Shaping a nanobody against TssJ

An arginine stands in a loop of the target, at a site it shares with aromatic rings, acidic side chains and a stretch of strand. The target is TssJ, a lipoprotein of the type VI secretion system in Pseudomonadota, and the binder is a nanobody of 120 residues. Every structure here, and every gain, loss or tie, is computed rather than measured.

Target sequence: MRLRWIFVGLAAMSCLTGCGGAPSASPPTVVNLTIEATPDNNLTVDNKGAPLAIRVYQLAGAAGFNAAEFFPLYNDDDATLKTDLVHRDDFLLAPGASKSETIMPKDNVASIGVFGAYRGFQTAVWRVSFDVVPHKTIKVTVTAGHDGLVLKTDATGPK

Starting nanobody: EVQLVESGGGVVQPGGSLRLSCAASGFTIRNTFMYWYRQAAGIERELIASIFGENSTIYVDSVKGRFTISRDNSENTMYLQMNSLRAEDTGLYYCAAEILSPYERGYEYWGQGTLVTVSS

Predicted structure:
Amino acid sequence: MRLRWIFVGLAAMSCLTGCGGAPSASPPTVVNLTIEATPDNNLTVDNKGAPLAIRVYQLAGAAGFNAAEFFPLYNDDDATLKTDLVHRDDFLLAPGASKSETIMPKDNVASIGVFGAYRGFQTAVWRVSFDVVPHKTIKVTVTAGHDGLVLKTDATGPK
Amino acid sequence: EVQLVESGGGVVQPGGSLRLSCAASGFTIRNTFMYWYRQAAGIERELIASIFGENSTIYVDSVKGRFTISRDNSENTMYLQMNSLRAEDTGLYYCAAEILSPYERGYEYWGQGTLVTVSS
């Protein structure tokens, strides 16, 4: 509890400005993102799992991300997403591995986009997106598997 | 025919630097996933760095901050700048590429490797 400059005494006085203490700041916006790869993720032509390159985008809006073609996004996401691209984090996810991130997006971020550079992008689901919930903490899990990305979230979406 | 040729390996003292090159022929590297792997004696190859698209570079923790992967599409060559080398960085360094196509799955291609020895 933060102290205030208000009167120190709590005498028999109604302290509308002094009794409440300083207003607390709004809770931060937090996304706890976990990406889990199956052992058969990102199959090679020999049907072995392979590492998957992942980009996690913090987006001002998801429309451009959801409308993008694979190669424009893969090759030049700055030019493809333009001002929607607020932040990007990249990593490589080994078959059967998982990675968790805590994201505290700025106020201009409306959505998180997850891009997987699948070898089989022609048929795999290589992108998913979800909205942040301002001033709330949400837990989101993305499974990276044989057929692509699957969003598994407690944000009231079914599988 | 598709070929990847590594060069730039050699002997260096701890704390030293080397720059590896991976010259590609038979394809353009623009629409590929490209990787650096290393293999110490008696151990499986380990992925150490990847580059994809224009702006995405990825490193394993053991080399992050010390190694820099890059590529030059006009020279059709990928690079690995290795700084602050340690004895545990000794091994064969391979480049690998996975060629992407809008119509069919590509194959993974490997170079023959270039030896890096870090010893005092």

Numbering runs sequentially along each chain and follows no antibody scheme. Each trial alters the best design so far, and all replacements fall in the nanobody's binding loops, CDR1, CDR2 and CDR3.

Problem: Is there any predicted binding penalty from Arg105→Gly in CDR3?

Solution: Yes, a penalty. The arginine hydrogen-bonds to the backbone of target Leu43 and rests against target Gly120. Glycine has no side chain for either job, and the variant cannot be placed reliably on TssJ. The starting design stays.

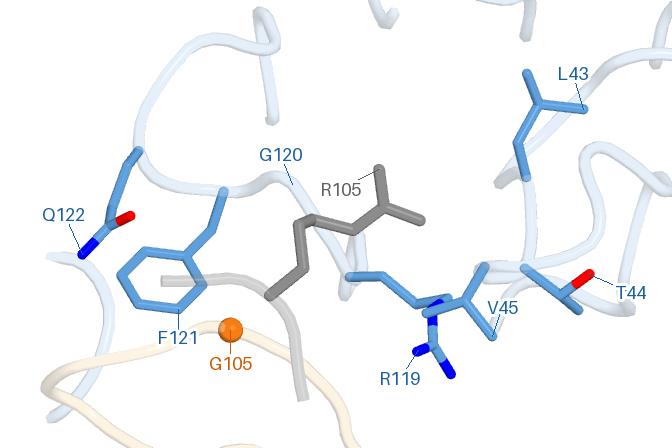
Arg105→Gly, with the old side chain in gray, the new residue in orange and target residues including Leu43 and Gly120 in blue. Dashes in these pictures mark polar contacts in a single prediction; some don't hold up in repeat predictions, and the text doesn't count them.

Problem: Does Leu100→Ser in CDR3 leave modelled binding intact?

Solution: No, it is predicted to impair binding. Leucine lies against the target's helical Phe71 and Tyr74. The variant has no dependable bound structure, but small, polar serine probably cannot cover those rings. Leucine stays.

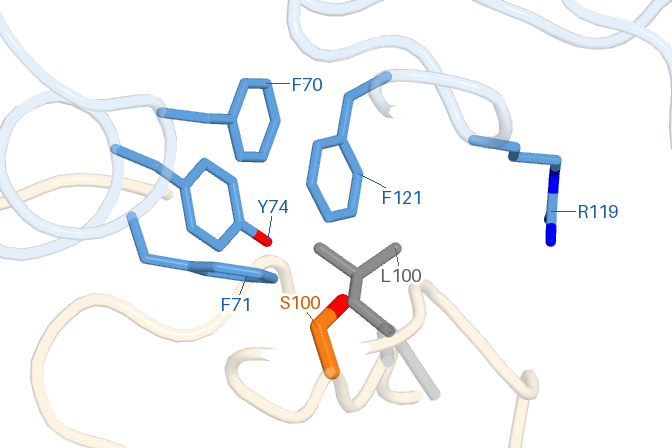
Leu100→Ser with target Phe70, Phe71 and Tyr74.

Problem: Say Glu54→Tyr goes into CDR2. Gain, loss, or no real change in predicted binding?

Solution: No real change. Tyrosine keeps the backbone-to-backbone hydrogen bond with target Asn75, which needs no particular side chain, and still touches target Asp76. Packing against Asn75 disappears, as does the contact of binder Asn31 with target Phe71. The replacement is not kept.

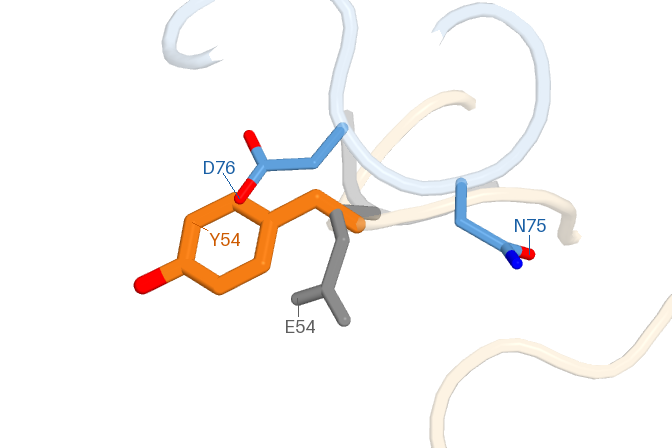
Glu54→Tyr with target Asn75 and Asp76.

Problem: Should Phe33→Trp in CDR1 be avoided?

Solution: Not necessarily; it is predicted to be neutral. Phenylalanine touches target Tyr74 and Ala117, whereas the larger ring meets target Leu52, Ala53 and Leu92, and the nanobody shifts. Binder Leu100 reaches target Phe70, and binder Gly106 gains a backbone hydrogen bond with target Arg119. Meanwhile, binder Asn31 lets go of target Phe71 and Asn75, and binder Gly53 of target Tyr74. These changes seem to cancel, and phenylalanine stays.

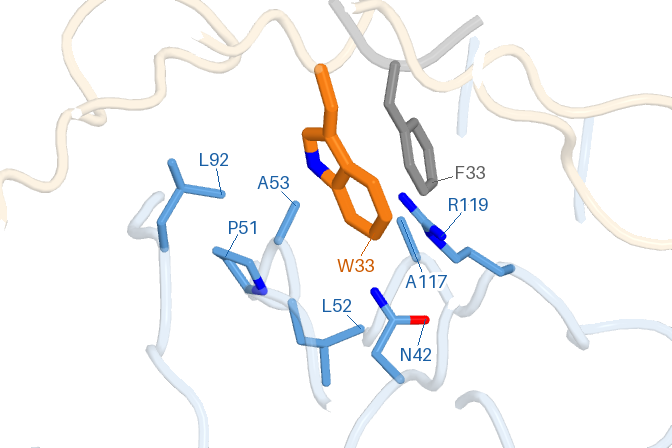
Phe33→Trp with target Leu52, Ala53, Leu92 and Ala117.

Problem: Is predicted binding preserved with Gly106→Ser in CDR3?

Solution: No, it is reduced. Glycine only grazes target Val45, and the variant's placement is uncertain, so contacts do not explain the loss. The loop may need a backbone shape that glycine adopts more easily. Glycine remains.

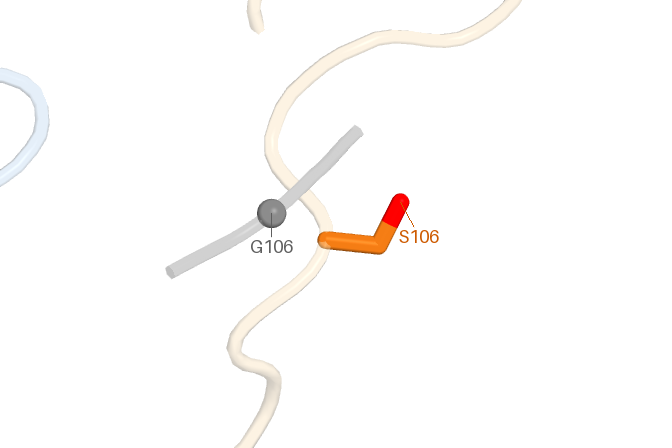
Gly106→Ser, with no target residue close enough to be drawn.

Problem: What is the expected affinity change for Arg105→Trp in CDR3?

Solution: A decrease. No convincing complex emerges with tryptophan. Its rigid, uncharged ring is presumably a poor substitute for the flexible arginine that reaches the backbone of target Leu43. Since glycine also loses, neither trimming nor bulk seems to suit this position, and arginine stays.

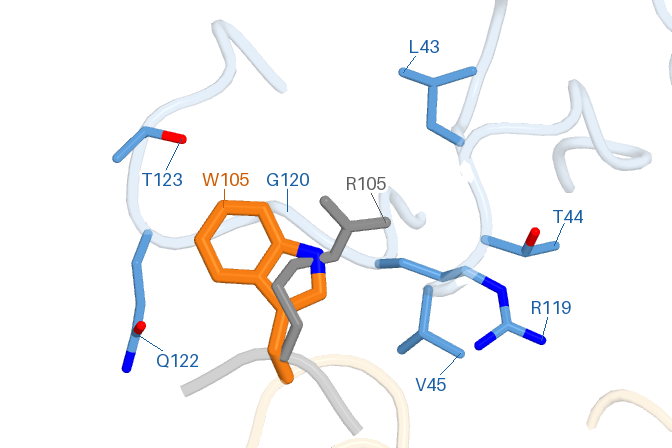
Arg105→Trp with target Leu43, Arg119 and Gly120.

Problem: Any computed binding penalty from Pro102→Tyr in CDR3?

Solution: None; it is a bonus. Proline touches target Phe71, while tyrosine lies against both Phe71 and target Phe121, and joining these aromatic rings plausibly accounts for the gain. Elsewhere, binder Phe33 trades target Tyr74 for Ala53 and Leu92, binder Leu100 gains target Phe70, and binder Asn31 loses its contact with target Phe71 and its hydrogen bond to Asn75. Tyr102 is carried forward.

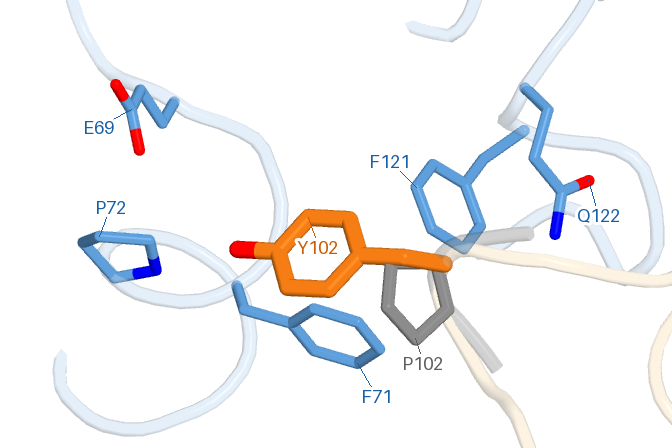
Pro102→Tyr with target Phe71, Pro72 and Phe121.

Problem: Does Phe52→Glu in CDR2 leave predicted binding intact?

Solution: No, it impairs it severely. The phenylalanine sits against Ala53 and Arg55 on the target's strand surface and against target Tyr74. Glutamate might look like a partner for that arginine, but the variant finds no trustworthy bound position. Losing the ring and putting a charge among largely nonpolar neighbours probably costs too much. Phenylalanine is retained.

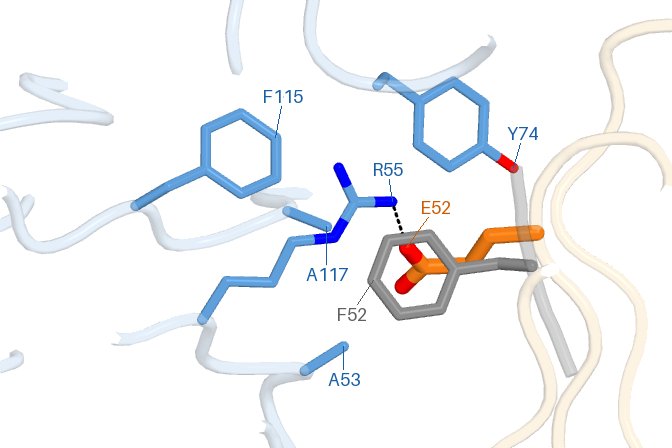
Phe52→Glu with target Ala53, Arg55 and Tyr74.

Problem: Suppose CDR3 carries Glu98→Leu. Gain, loss, or no real change in modelled binding?

Solution: Gain. Glutamate both leans on target Arg119 and forms a salt bridge with it, and leucine keeps only the packing. Binder Phe33 also regains target Tyr74 and leaves Leu92. With binder Glu108 already pairing with Arg119, a nonpolar neighbour may serve that arginine better than a second acid. Leu98 joins the best design so far.

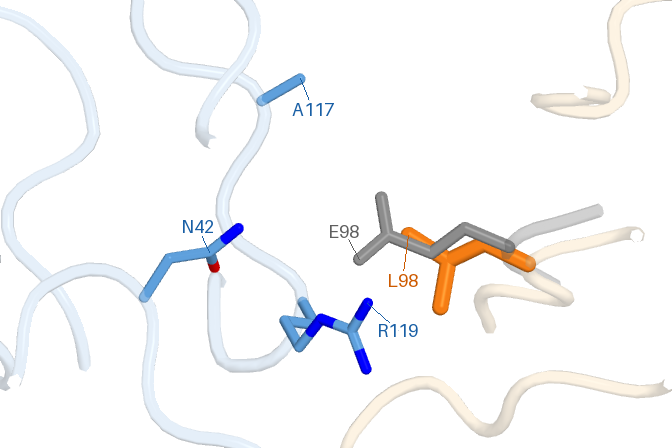
Glu98→Leu with target Asn42, Ala117 and Arg119.

Problem: Should Arg105→His in CDR3 be avoided?

Solution: Yes, predicted binding drops sharply. In the best design so far, binder Arg105 lies against target Arg119. Histidine is shorter and mostly uncharged, so it may lack the reach or charge needed, although its complex is too uncertain to inspect. Arginine stays.

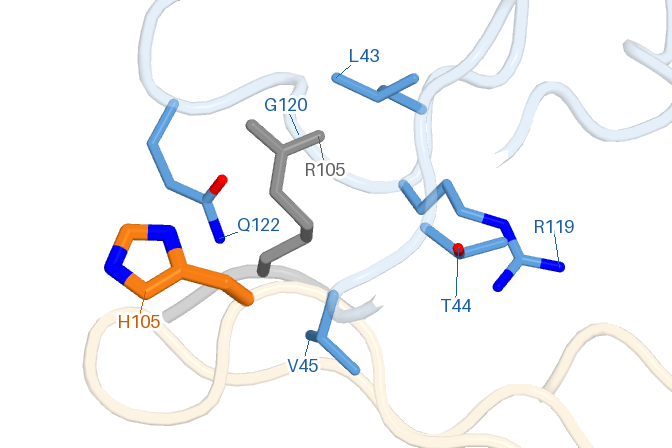
Arg105→His laid onto the earlier design's pose, with target Leu43, Val45 and Arg119.

Problem: Is computed binding preserved with Gly106→Leu in CDR3?

Solution: No, it is greatly reduced. Glycine now makes a backbone-to-backbone hydrogen bond with target Arg119, and the leucine variant has no reliable placement. Taken with the serine result, this suggests that a side chain here crowds or distorts the loop. Glycine is kept.

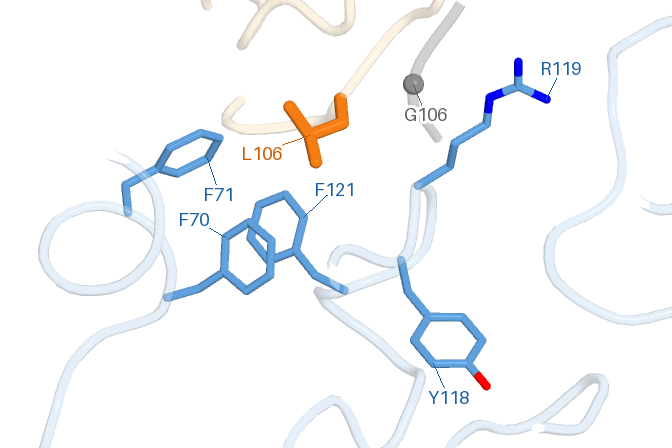
Gly106→Leu with target Phe71, Tyr118 and Arg119.

Problem: What is the expected affinity change for Glu54→Gln in CDR2?

Solution: A decrease. Glutamate sits against target Asp76, bringing two negative charges together. Glutamine removes that repulsion and keeps the backbone bond to target Asn75, but no longer touches Asp76. The lost packing may outweigh the relief, and the replacement is dropped.

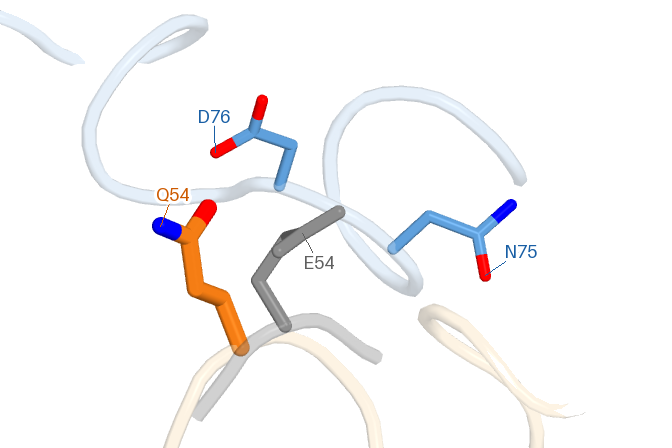
Glu54→Gln with target Asn75 and Asp76.

Problem: Any predicted binding penalty from Tyr102→Asp in CDR3?

Solution: Yes, a large one. Tyrosine spans target Phe71 and Phe121, while aspartate yields no credible complex. A short, charged side chain that prefers water is probably ill suited to two nonpolar rings. Tyrosine stays.

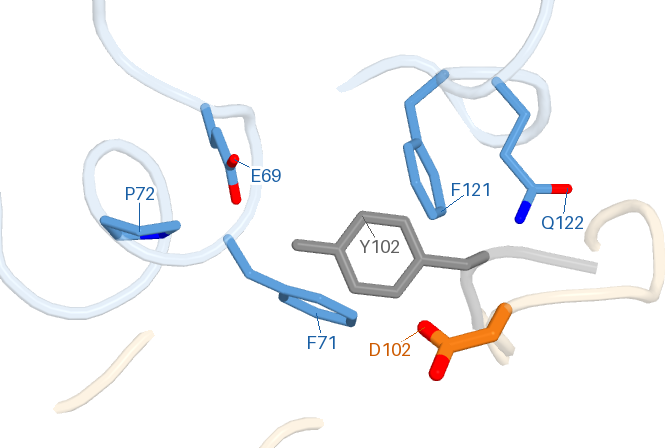
Tyr102→Asp with target Glu69, Phe71 and Phe121.

Problem: Does Arg105→Lys in CDR3 leave modelled binding intact?

Solution: Yes, essentially untouched. Lysine keeps the contact with target Arg119, touches target Gly120 and hydrogen-bonds to the backbone of target Leu43. Set beside glycine, tryptophan and histidine, it suggests that the position needs a long, flexible, positive side chain. With nothing gained, arginine remains.

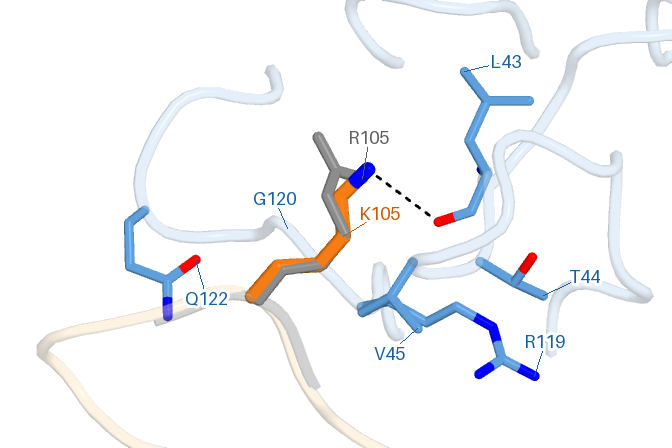
Arg105→Lys with target Leu43, Arg119 and Gly120.

Problem: Say Glu54→Thr and Thr57→Tyr enter CDR2 together. Gain, loss, or no real change in predicted binding?

Solution: No real change. Binder Thr54 keeps the backbone bond with target Asn75, adds a hydrogen bond to that residue's backbone, and touches target Asp76 without a like charge. Binder position 57 only skims target Asp90 before and after, and binder Phe52 picks up target Ala117. The contacts do not explain why no gain follows, and the two effects cannot be separated. Neither replacement is kept.

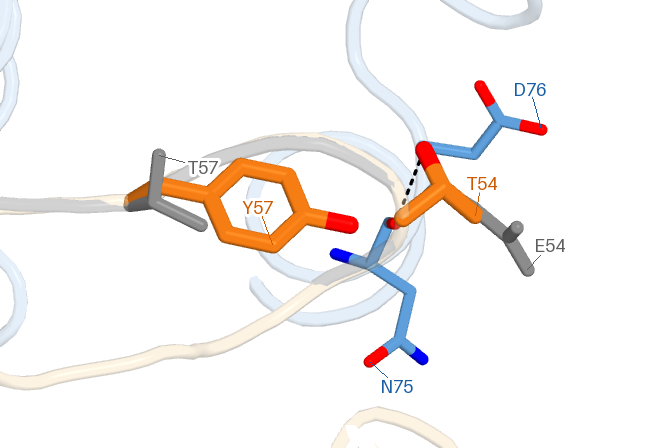
Glu54→Thr and Thr57→Tyr with target Asn75 and Asp76.

Problem: Should Tyr102→Ile in CDR3 be avoided?

Solution: Yes, computed binding drops. Isoleucine holds on to target Phe71 but misses Phe121, and binder Leu100 loses contact with target Arg119. Being nonpolar is apparently not enough without the reach of a ring. Tyrosine is retained.

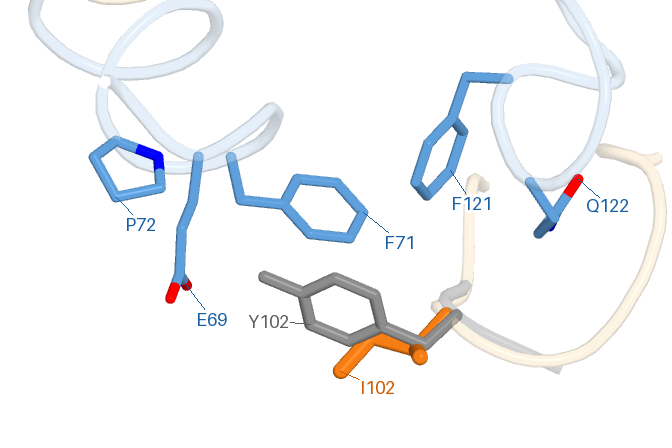
Tyr102→Ile with target Phe71 and Phe121.

Problem: Is predicted binding preserved with Glu54→Arg in CDR2?

Solution: Preserved and improved. The backbone bond with target Asn75 survives, and the like-charge encounter with target Asp76 becomes a salt bridge. None of the variants with an uncharged residue here comes out ahead, so the benefit likely lies in adding attraction, beyond simply removing repulsion. Arg54 is carried forward.

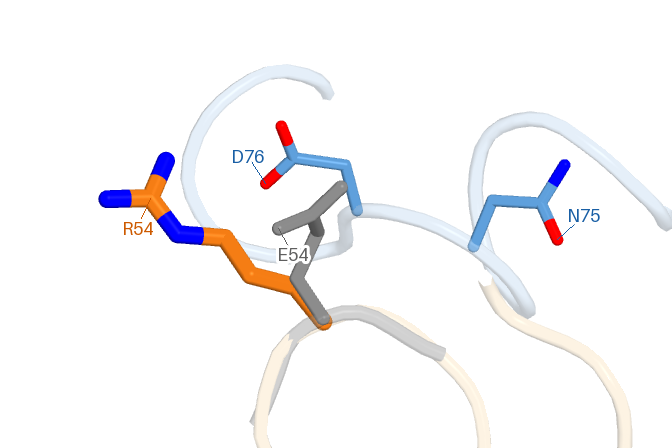
Glu54→Arg with target Asn75 and Asp76.

Problem: What is the expected affinity change for Leu100→Gln together with Glu108→Asp, both in CDR3?

Solution: An increase. Leucine touches target Phe70, Phe71, Tyr74 and Arg119. Of that packing, glutamine keeps only Phe71, but it hydrogen-bonds to the backbones of target Tyr118 and Arg119, which the earlier serine may be too short to do. Binder Asp108 keeps the salt bridge with Arg119 without glutamate's packing, and binder Phe33 loses target Tyr74. The new hydrogen bonds may repay the lost contacts, but neither replacement is tested alone, so the credit belongs to the pair. Both are kept.

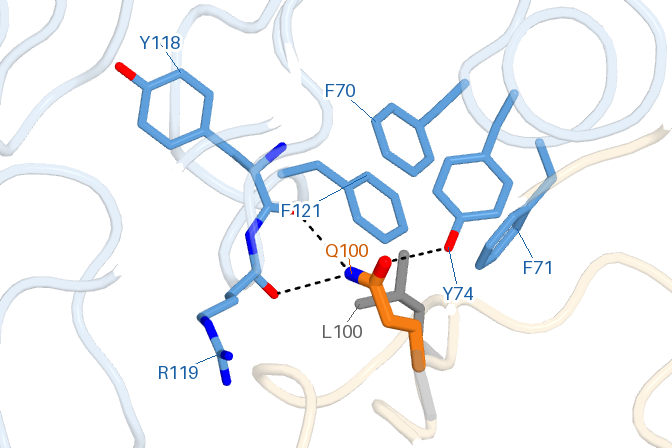
Leu100→Gln with target Phe71, Tyr74, Tyr118 and Arg119.

The best design overall carries Glu54→Arg, Glu98→Leu, Leu100→Gln, Pro102→Tyr and Glu108→Asp. Its predicted binding is far better than that of the start, and its interface is modelled with confidence.

Final nanobody: EVQLVESGGGVVQPGGSLRLSCAASGFTIRNTFMYWYRQAAGIERELIASIFGRNSTIYVDSVKGRFTISRDNSENTMYLQMNSLRAEDTGLYYCAALIQSYYERGYDYWGQGTLVTVSS

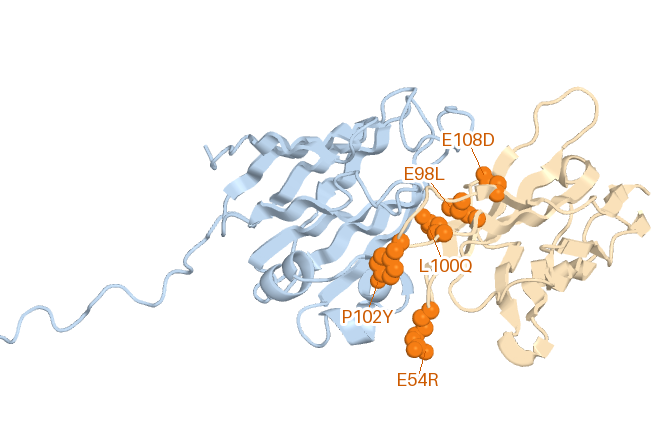
The whole final complex, with the target in pale blue, the binder in pale orange and the side chains that differ from the start as orange spheres.

What does TssJ want from a binder? Around target Arg119, the predictions favor a CDR3 that combines several kinds of contact: nonpolar packing from Leu98, a backbone hydrogen bond from Gly106 and a salt bridge from an acid at 108. Binder Gln100, favored in combination with Asp108, bonds to the backbone of the same target loop. Binder position 102 does best with an aromatic ring spanning target Phe71 and Phe121, and binder position 105 with arginine or lysine near the target loop that holds Leu43.

In CDR2, the predictions favor keeping the ring of Phe52 against target Ala53, Arg55 and Tyr74, and placing a positive charge at 54 opposite target Asp76. Binder Ser56 hydrogen-bonds to target Arg55 and Asp90, while binder Ile58 and framework Leu47 cover the surface around target Leu92, though no trial tests those positions.

The predictions weigh against acids at binder positions 52 and 102, isoleucine at 102, serine at 100, glutamine at 54, glycine or a ring at 105, and added side chains at 106. They favor choosing each charge for its surroundings, since making a salt bridge at 54 and giving one up at 98 both improve the modelled binding.